The starting design is an antibody Fv modelled against a DUF3168 domain-containing protein from a Pseudomonadota bacterium. All structures and binding effects here are computed, and none is measured.

Target sequence: MDNVTLGLAFARLGAQVAGRRPLCATAQDGSLVLVCQSSGFSRPDSNVLRYSASLSQTTAGRAQIEALRQGLVAATSAGTPVRLIIQTPSTGRFPSRVHMRADLVGSVAGFDGDAYSVDFVRMSGEQPDPPPRTRRKS

Starting design: VH: EVQLQQSGTVLARPGTSVKMSCKASGYTFTDYWMHWVKQRPGQGLEWIGSIIPKNGDTNYKQKFKGKAKLTAVTSASTAYMEVNSLTNEDSAVYYCTRGLGLDIFDYWGQGTLVTVSA VL: DIQMTQTTSSLSASLGDRVTIGCRASQDIYYYLNWYQQKPDGAVRLLIYYADILESGVPSRFSGSGSGTHFSLTISNLEQEDIGTYFCHQDFSWSNTFGSGTKLEIK

The predicted pose of the binder on its target:
């Protein structure tokens, strides 16, 4: 059975991606769509979901890391809304799983050039898109 | 293979506490949230709370705040739940379950039966 | 809290039947609805997430549908191993809630 893929998750949030394993993309509405590893979350309080990571500890190609750096710089300076894709690591032979929380919106809480954090809260009144109905073609 | 192995049946007296365990294997314990769910006989499933094993942060359903305490020992890949001040209302099967996409429960332990009797 | 209602508490059907189990949310939960199967021995597994996406390893005779406040789980071509209790679960709120369950028995 098909799971939601990374490309479909970006598209559902209004972003088009190319290349392998994108870490982020800019959506049509100007928001930054960010791939967050499931292990990177904390709860500073009951209404905030915080993602924390560092560029230097991210396993990805140079192009993907640079795109992420540029996205974080822009989002920090402009106060750009951040949208969330959660990636859960693979278990042995199975690929990683991808999930969306389209009901959440974030803002960059800090970025020092390497370490970054994003605080996500629930979108009041916004309706997420329905799940994809098409089968994955692989 | 992902497995969540829970500790065995507990017979407890009212007013005491019980601490049960959930040992994870087949995946990286700190990559996923762990949730706990209660099921009383003849009743449905009730979410108790979650723990982020990487840092120990917890979130509880309001009725279980102060009643349940969730902890994790990352070096042992084991989550724990302690239920205090036991009453007959605490007699239940307690499940641990792994959170996928944070709150989608994709793997469940076999359950721990707790029976509280005078 | 968001109330999840499964009106049918138990259901009896024959092998090969098509069975539909309903679930209703007290407010709009969009597509944040999951289905679980609890076997008679207490073992629980995920069947469906995001209302209609089948979990890996779950037989294709299981399907989910719905959005908003009305959801259903359908089992086509009922088999003996489908005996158990079926629960819906909303994960839209930070305080997860489950339906009361629908027990499925095979005559």
């Amino acid at each position: 059975m098909d799971n939601v893929t990374l490309g479909l998750a970006f598209a559902r949030l209004g972003a088009q991606v190319a290349g392998r394993r994108p870490l982020c993309a800019t959506a049509q509405d100007g928001s930054l769509v960010l791939v967050c590893q499931s292990s990177g979350f904390s709860r500073p309080d009951s209404n905030v979901l915080r993602y924390s990571a560092s560029l230097s500890q991210t396993t990805a190609g140079r192009a993907q890391i640079e795109a992420l750096r540029q996205g974080l710089v822009a989002a920090t300076s402009a106060g750009t809304p951040v949208r969330l894709i959660i990636q859960t690591p693979s278990t042995g032979r199975f690929p990683s799983r991808v999930h969306m929380r389209a009901d959440l919106v974030g803002s960059v809480a800090g970025f020092d050039g390497d370490a970054y954090s994003v605080d996500f809260v629930r979108m009041s009144g916004e309706q997420p898109d329905p799940p994809p109905r098409t089968r994955r073609k692989s | 293979e992902v497995q969540l192995q829970q500790s065995g049946t507990v017979l407890a007296r009212p007013g005491t506490s019980v601490k049960m365990s959930c040992k994870a294997s087949g995946y990286t314990f700190t990559d996923y949230w762990m949730h706990w769910v209660k099921q009383r006989p003849g009743q449905g499933l009730e979410w108790i709370g979650s723990i982020i094993p990487k840092n120990g942060d917890t979130n509880y359903k309001q009725k279980f705040k102060g009643k349940a305490k969730l902890t994790a020992v990352t070096s042992a890949s084991t989550a724990y739940m302690e239920v205090n001040s036991l009453t007959n209302e605490d007699s239940a099967v307690y499940y641990c379950t792994r959170g996928l996409g944070l709150d989608i429960f994709d793997y469940w332990g076999q359950g721990t039966l707790v029976t509280v009797s005078a | 809290d968001i109330q999840m209602t499964q009106t049918t508490s138990s259901l009896s059907a024959s092998l090969g039947d098509r069975v539909t189990i309903g679930c209703r949310a007290s407010q709009d939960i969009y597509y944040y609805l999951n289905w679980y199967q609890q076997k008679p021995d207490g073992a629980v597994r995920l069947l469906i997430y995001y209302a209609d996406i089948l979990e890996s390893g779950v037989p294709s005779r299981f399907s989910g549908s719905g959005s908003g406040t009305h959801f259903s789980l359908t089992i086509s071509n009922l088999e003996q191993e489908d005996i158990g209790t079926y629960f819906c679960h909303q994960d839209f709120s930070w305080s997860n809630t489950f339906g009361s369950g629908t027990k499925l028995e095979i005559k």

The prefixes H: and L: mark the binder's heavy and light chains, and unprefixed residues belong to the target. Numbering runs sequentially along each chain.

CDR-H1 and CDR-H2 lie along the target's S38–R43 loop, while CDR-H3 rests on strand residues I86, T88, R97 and H99. The light chain covers H99–L104 and reaches the C-terminal tail, with salt bridges from L:E55 to R97 and L:D52 to R133. Each variant is built on and compared with the incumbent, the best design so far.

## Variant 1: H:K54N and L:W94Y

Swapping H:K54N in CDR-H2 and L:W94Y in CDR-L3 gives a poorer predicted binder. Asparagine preserves the hydrogen bond to the S39 backbone. The tyrosine, however, lies against N47 and gives up the tryptophan's packing on R43, L49 and L104. That lost nonpolar contact is the likelier cost.

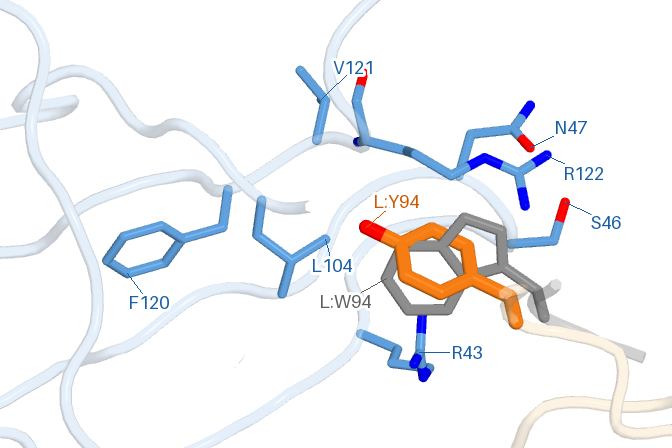
L:W94Y is shown near R43, N47 and L104, with the old side chain gray, the new one orange and target residues blue. The close-ups each come from a single predicted structure, whose polar contacts are dashed; only those that persist from model to model count as bonds in the text.

## Variant 2: H:D31T and H:L100Y

With H:D31T in CDR-H1 and H:L100Y in CDR-H3, the design is a poorer predicted binder. Threonine retains both the backbone hydrogen bond to S38 and the contact with P89. Tyrosine stays on R97 and bonds to the V98 backbone, but leaves T88 and H99. The new bond may not repay the lost packing.

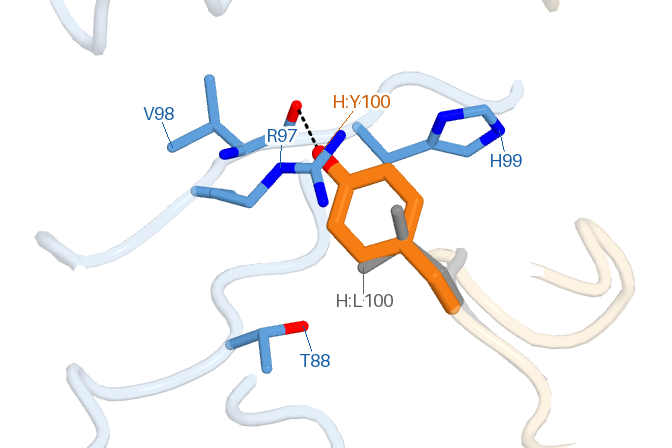
H:L100Y is shown with T88, R97, V98 and H99.

## Variant 3: H:G101T and L:Y32W

H:G101T in CDR-H3 and L:Y32W in CDR-L1 produce a better predicted binder, which becomes the incumbent. Glycine only grazes the target, whereas threonine packs against S38 and F41. Tryptophan trades hydrogen bonds to the A102 backbone and D103 for packing on R101, D103 and P128. H:D103 also gains a salt bridge to R101, although H:L102 leaves I86. Either larger side chain could help by burying more surface.

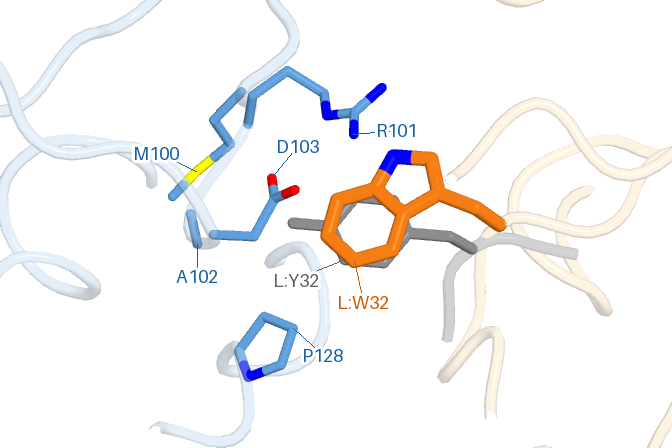
L:Y32W is shown beside the M100–D103 stretch and P128.

## Variant 4: H:D106S and L:D91T

Combining H:D106S in CDR-H3 with L:D91T in CDR-L3 makes a far poorer predicted binder. The incumbent's H:D106 forms a salt bridge with R97, which serine hardly reaches. L:T91 keeps the backbone hydrogen bond to R101. Both swaps remove negative charge near target arginines, and the broken bridge is the clearest loss.

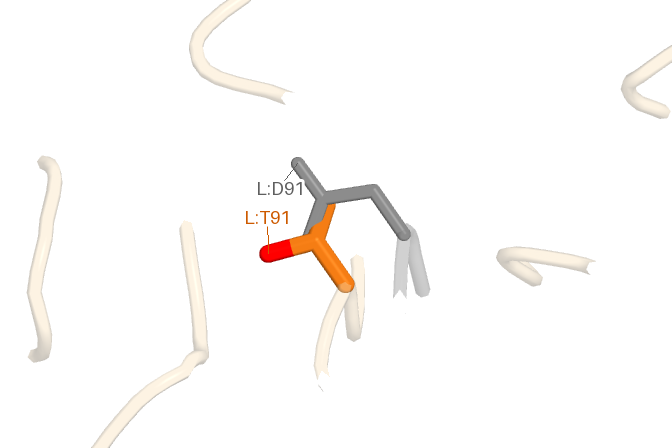
L:D91T is shown, with no target residue close enough to be drawn.

## Variant 5: L:Y30S and L:W32Y

The CDR-L1 swaps L:Y30S and L:W32Y yield a far poorer predicted binder. Serine has no stable contact where tyrosine rested on Q127 and P128. The restored L:Y32 bonds to the A102 backbone but lacks the tryptophan's packing on R101, D103 and P128. The binder also shifts on the target, suggesting that these rings together help to seat it.

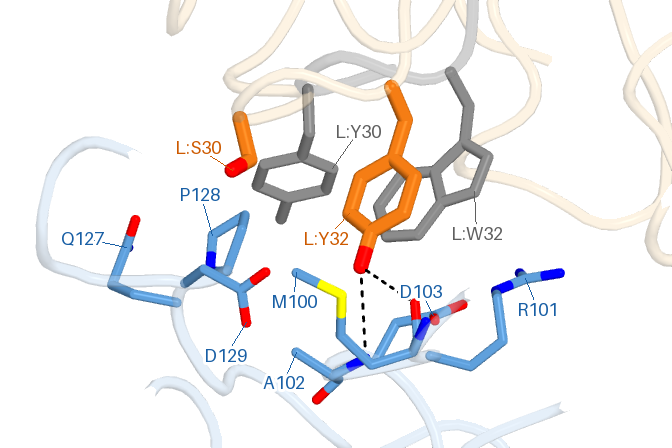
L:W32Y and L:Y30S are shown with M100–D103 and Q127–D129.

## Variant 6: H:W33F and H:N59Y

A variant carrying H:W33F in CDR-H1 and H:N59Y in CDR-H2 is a far poorer predicted binder, with no reliable placement on the target. In the incumbent, H:W33 packs on R43 and L49, while H:N59 only brushes R43 and S46. Shrinking one side chain and enlarging the other may spoil the fit around R43, but no new contacts can be assigned.

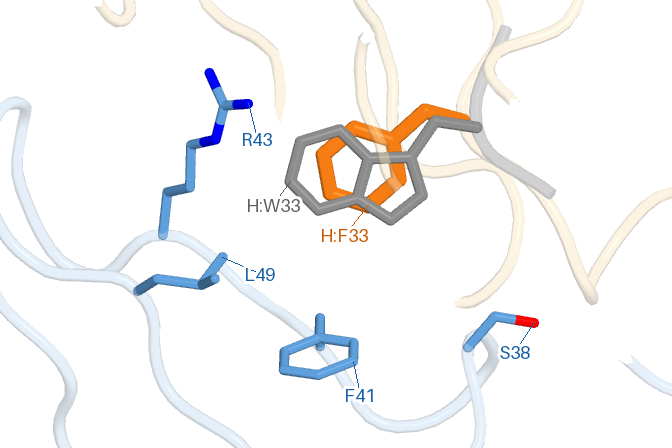
H:W33F is shown with S38, F41, R43 and L49.

## Variant 7: H:D31S and H:I52R

H:D31S in CDR-H1 together with H:I52R in CDR-H2 gives a far poorer predicted binder whose position is uncertain. The original aspartate contacts S38 and P89, and the isoleucine sits against S42. A long, charged arginine may fit badly there, especially with R43 next along the target loop.

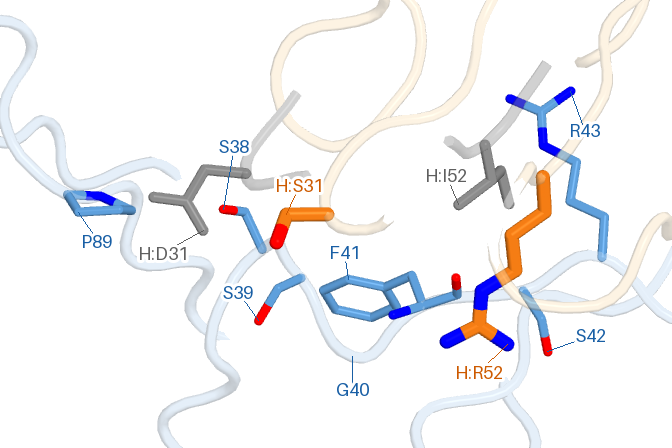
H:I52R and H:D31S are shown along the S38–R43 loop and P89.

## Variant 8: H:D103E and L:W94G

After H:D103E in CDR-H3 and L:W94G in CDR-L3, the design is a far poorer predicted binder and has no well-defined binding mode. Glutamate keeps the charge that pairs with R101 but changes its reach. Glycine removes a ring that covers R43, S46–L49 and L104. Emptying that site is the more drastic change and plausibly the more damaging.

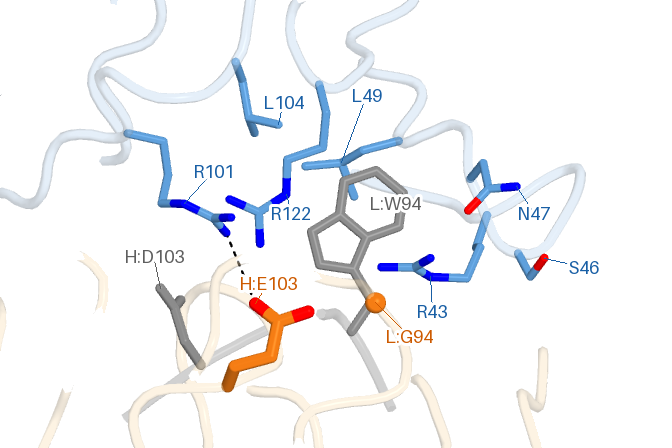
L:W94G and H:D103E are shown with R43, L49, R101, L104 and nearby residues.

## Variant 9: H:I52D and L:I53E

Introducing H:I52D in CDR-H2 and L:I53E in CDR-L2 results in a far poorer predicted binder that cannot be placed with confidence. The isoleucines pack on S42 and R133, respectively. Acids might seem suited to an arginine-rich surface, but burying a charge costs its hydration. Both charged replacements of H:I52 accompany an uncertain fit, consistent with a nonpolar preference there.

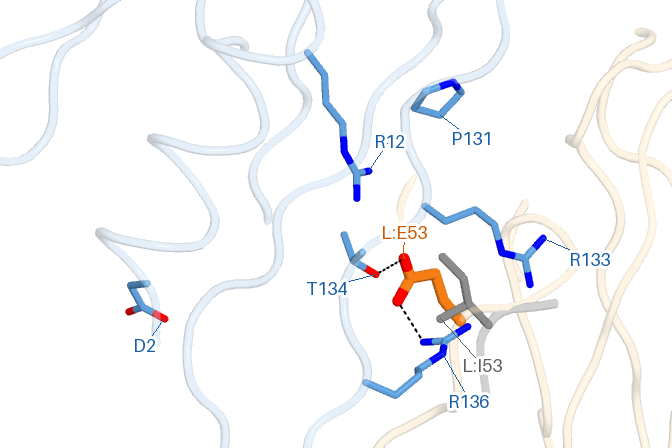
L:I53E is shown near R133, with P131 and R136 among the surrounding residues.

## Variant 10: H:L102I and L:D52Y

Pairing H:L102I in CDR-H3 with L:D52Y in CDR-L2 gives a poorer predicted binder. Isoleucine packs on R101, which the leucine only skims. Tyrosine stays against R133 but cannot form the aspartate's salt bridge. Losing that charge pair probably outweighs the added packing.

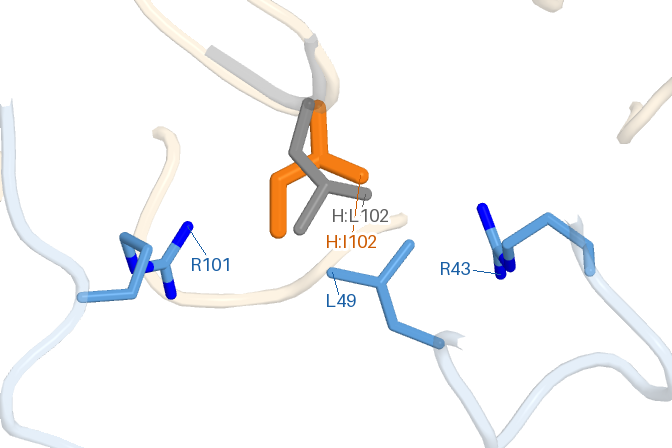
H:L102I is shown with R43, L49 and R101.

## Variant 11: H:D103W and H:Y107I

The CDR-H3 swaps H:D103W and H:Y107I make a far poorer predicted binder, without a trustworthy model of the complex. Tryptophan puts a bulky neutral ring in place of the salt-bridge partner of R101. H:Y107 has no lasting target contact, so the lost charge is the more direct explanation, though an altered loop shape remains possible.

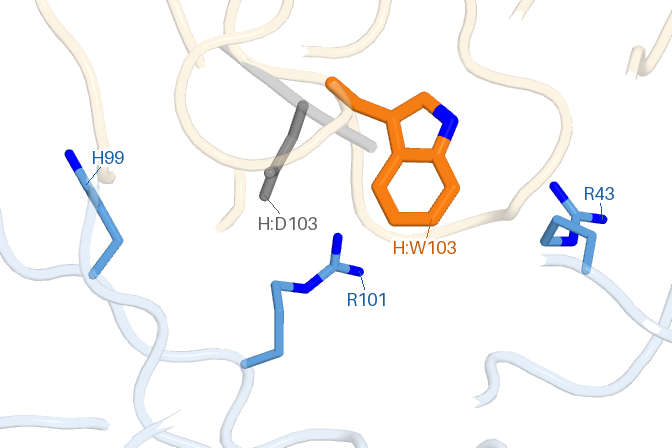
H:D103W is shown with R43, H99 and R101.

## Variant 12: H:T101F and L:W94F

With H:T101F in CDR-H3 and L:W94F in CDR-L3, the design is a better predicted binder and becomes the incumbent. Where threonine touches S38 and F41, phenylalanine lies across I86, T88, R97, V98 and H99, a strand surface suited to a flat nonpolar ring. H:L102 also gains contact with F41 and I86. L:F94 covers less than tryptophan but holds on to N47, L49 and L104. The strand packing is the likelier benefit, though neither swap is tested alone.

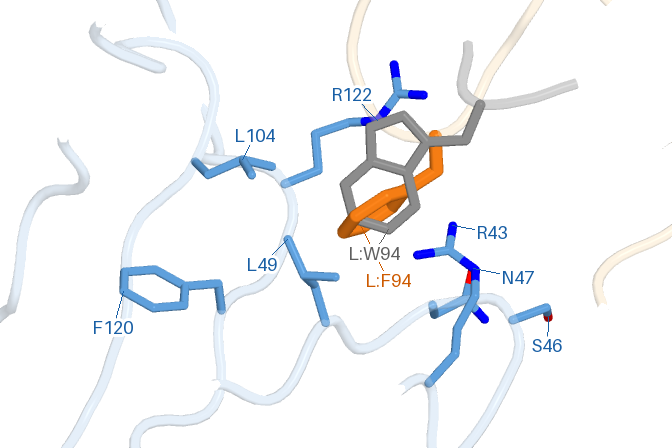
L:W94F is shown with N47, L49, L104 and neighbouring residues.

## Variant 13: H:N59R and L:Y30H

H:N59R in CDR-H2 and L:Y30H in CDR-L1 give a better predicted binder, and both are carried forward. Arginine keeps the packing on R43 and adds a hydrogen bond to the S46 backbone, despite the like charges of R43 and R122 nearby. Histidine stays on Q127 without the tyrosine's backbone bond. Elsewhere, H:F101 and H:L102 gain contacts with R101, so part of the benefit may be indirect.

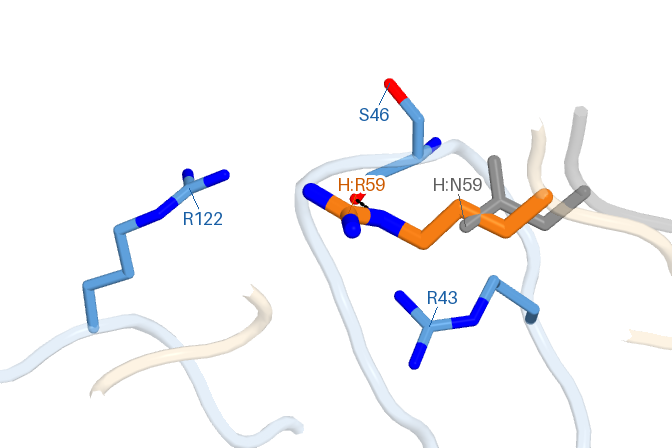
H:N59R is shown with R43, S46 and R122.

## Variant 14: H:R59N and L:F94W

Restoring two starting residues through H:R59N and L:F94W gives a poorer predicted binder. Asparagine still touches R43 but loses the bond to S46. Tryptophan occupies much the same site as phenylalanine, gaining V48 and leaving V121. The incumbent's salt bridge and backbone bond from L:D91 to R101 also disappear. The result supports H:R59 and L:F94 as a pair without separating their effects.

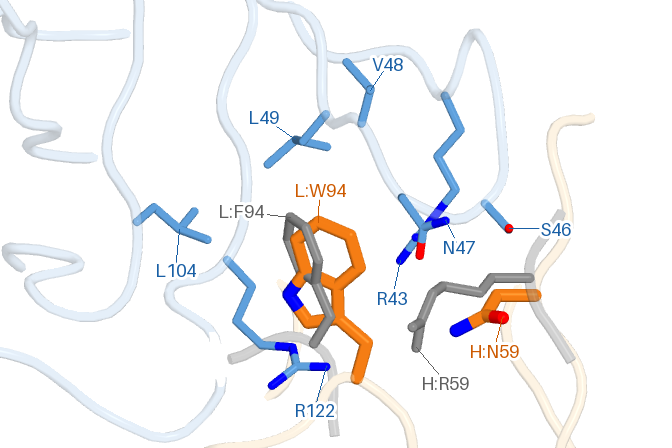
L:F94W and H:R59N are shown with R43, S46–L49, L104 and R122.

## Variant 15: L:H30G and L:F92Y

A poorer predicted binder results from L:H30G in CDR-L1 and L:F92Y in CDR-L3. Glycine gives up Q127. Tyrosine keeps the packing on D103, adds packing on R122 and makes backbone hydrogen bonds to R101 and R122. These gains apparently fail to offset the loss at Q127 and the loosening of CDR-H2, where H:N55 and H:D57 lose their bonds to the F41 and R43 backbones.

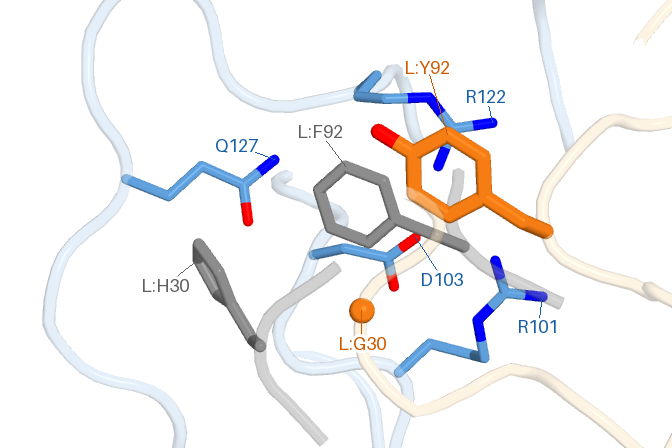
L:F92Y and L:H30G are shown with R101, D103, R122 and Q127.

## Variant 16: H:F101W and L:W32L

Swapping H:F101W in CDR-H3 and L:W32L in CDR-L1 produces a far poorer predicted binder. H:W101 keeps the strand packing, extends it to Q87 and bonds to the I86 and R97 backbones, though the bond to R101 goes. Leucine touches only D103, whereas L:W32 spans H99 through D103. That shrunken footprint is the likelier cause, but the larger ring at H:101 may also nudge CDR-H1, which loses contact with P89.

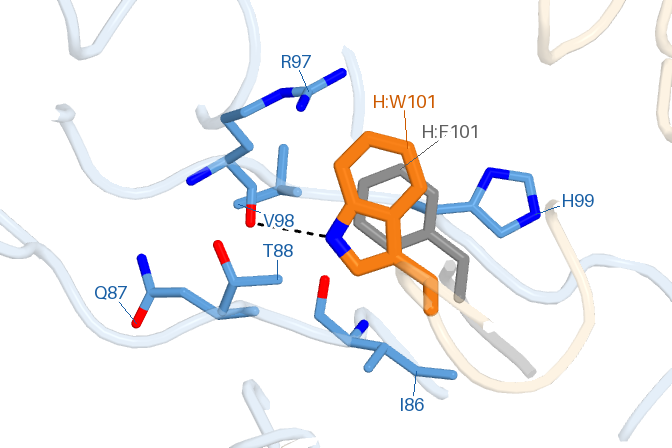
H:F101W is shown against I86–T88 and R97–H99.

## Variant 17: L:E55L and L:S56G

The CDR-L2 swaps L:E55L and L:S56G give a far poorer predicted binder. Leucine cannot replace the glutamate's salt bridge to R97 and scarcely meets it. Serine and glycine both merely graze the target's N terminus, and CDR-H2 loses contacts with F41, R43 and S46. As in variant 4, removing an acidic partner of R97 accompanies a large decline.

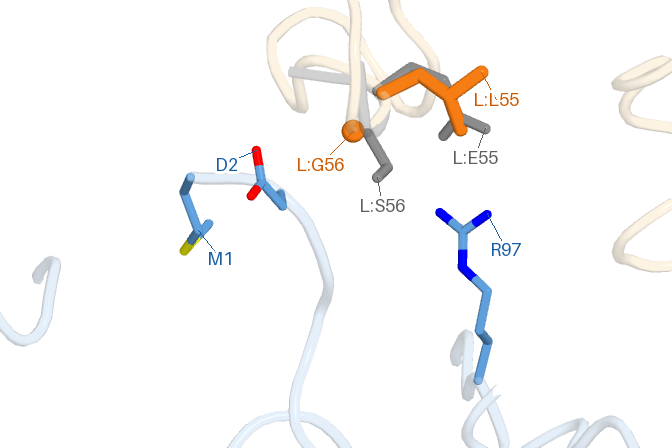
L:E55L and L:S56G are shown with M1, D2 and R97.

## The final design

Variant 13 is the best overall and a far better predicted binder than the starting design, with a confidently modelled interface. Its net swaps are H:N59R, H:G101F, L:Y30H, L:Y32W and L:W94F.

Final design: VH: EVQLQQSGTVLARPGTSVKMSCKASGYTFTDYWMHWVKQRPGQGLEWIGSIIPKNGDTRYKQKFKGKAKLTAVTSASTAYMEVNSLTNEDSAVYYCTRGLFLDIFDYWGQGTLVTVSA VL: DIQMTQTTSSLSASLGDRVTIGCRASQDIHYWLNWYQQKPDGAVRLLIYYADILESGVPSRFSGSGSGTHFSLTISNLEQEDIGTYFCHQDFSFSNTFGSGTKLEIK

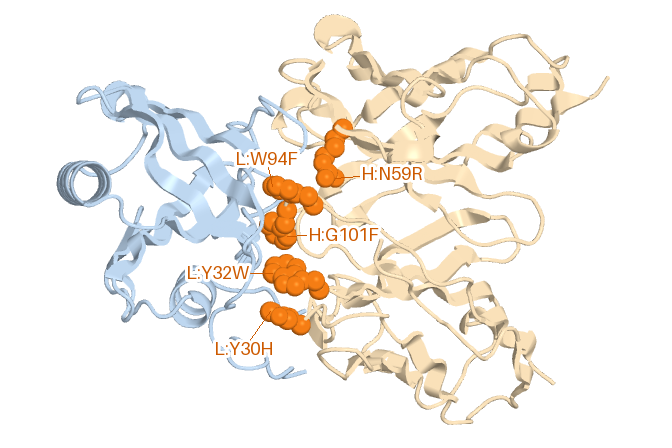
The final complex is shown with the target pale blue, the binder pale orange and side chains that differ from the start as orange spheres.

## What the target wants

Because all swaps come in pairs, preferences at single positions are inferences. The predictions favor aromatic packing at the core: phenylalanine at H:101 across I86, T88 and R97–H99, tryptophan at L:32 along H99–D103, and phenylalanine at L:94 against L49 and L104. A ring at L:30 maintains contact with Q127. Near S42–L49, they favor retaining H:W33 and the nonpolar H:I52, with arginine at H:59 reaching the S46 backbone.

They also favor acids facing the target's arginines: L:E55 and H:D106 near R97, L:D91 and H:D103 near R101, and L:D52 at R133. The changes to avoid are neutralizing these acids, putting charge at H:52, and cutting the rings at L:30, L:32 or L:94 down to smaller, nonaromatic residues. Extra contacts at one position do not reliably make a better predicted binder when packing or a charge pair is lost at another.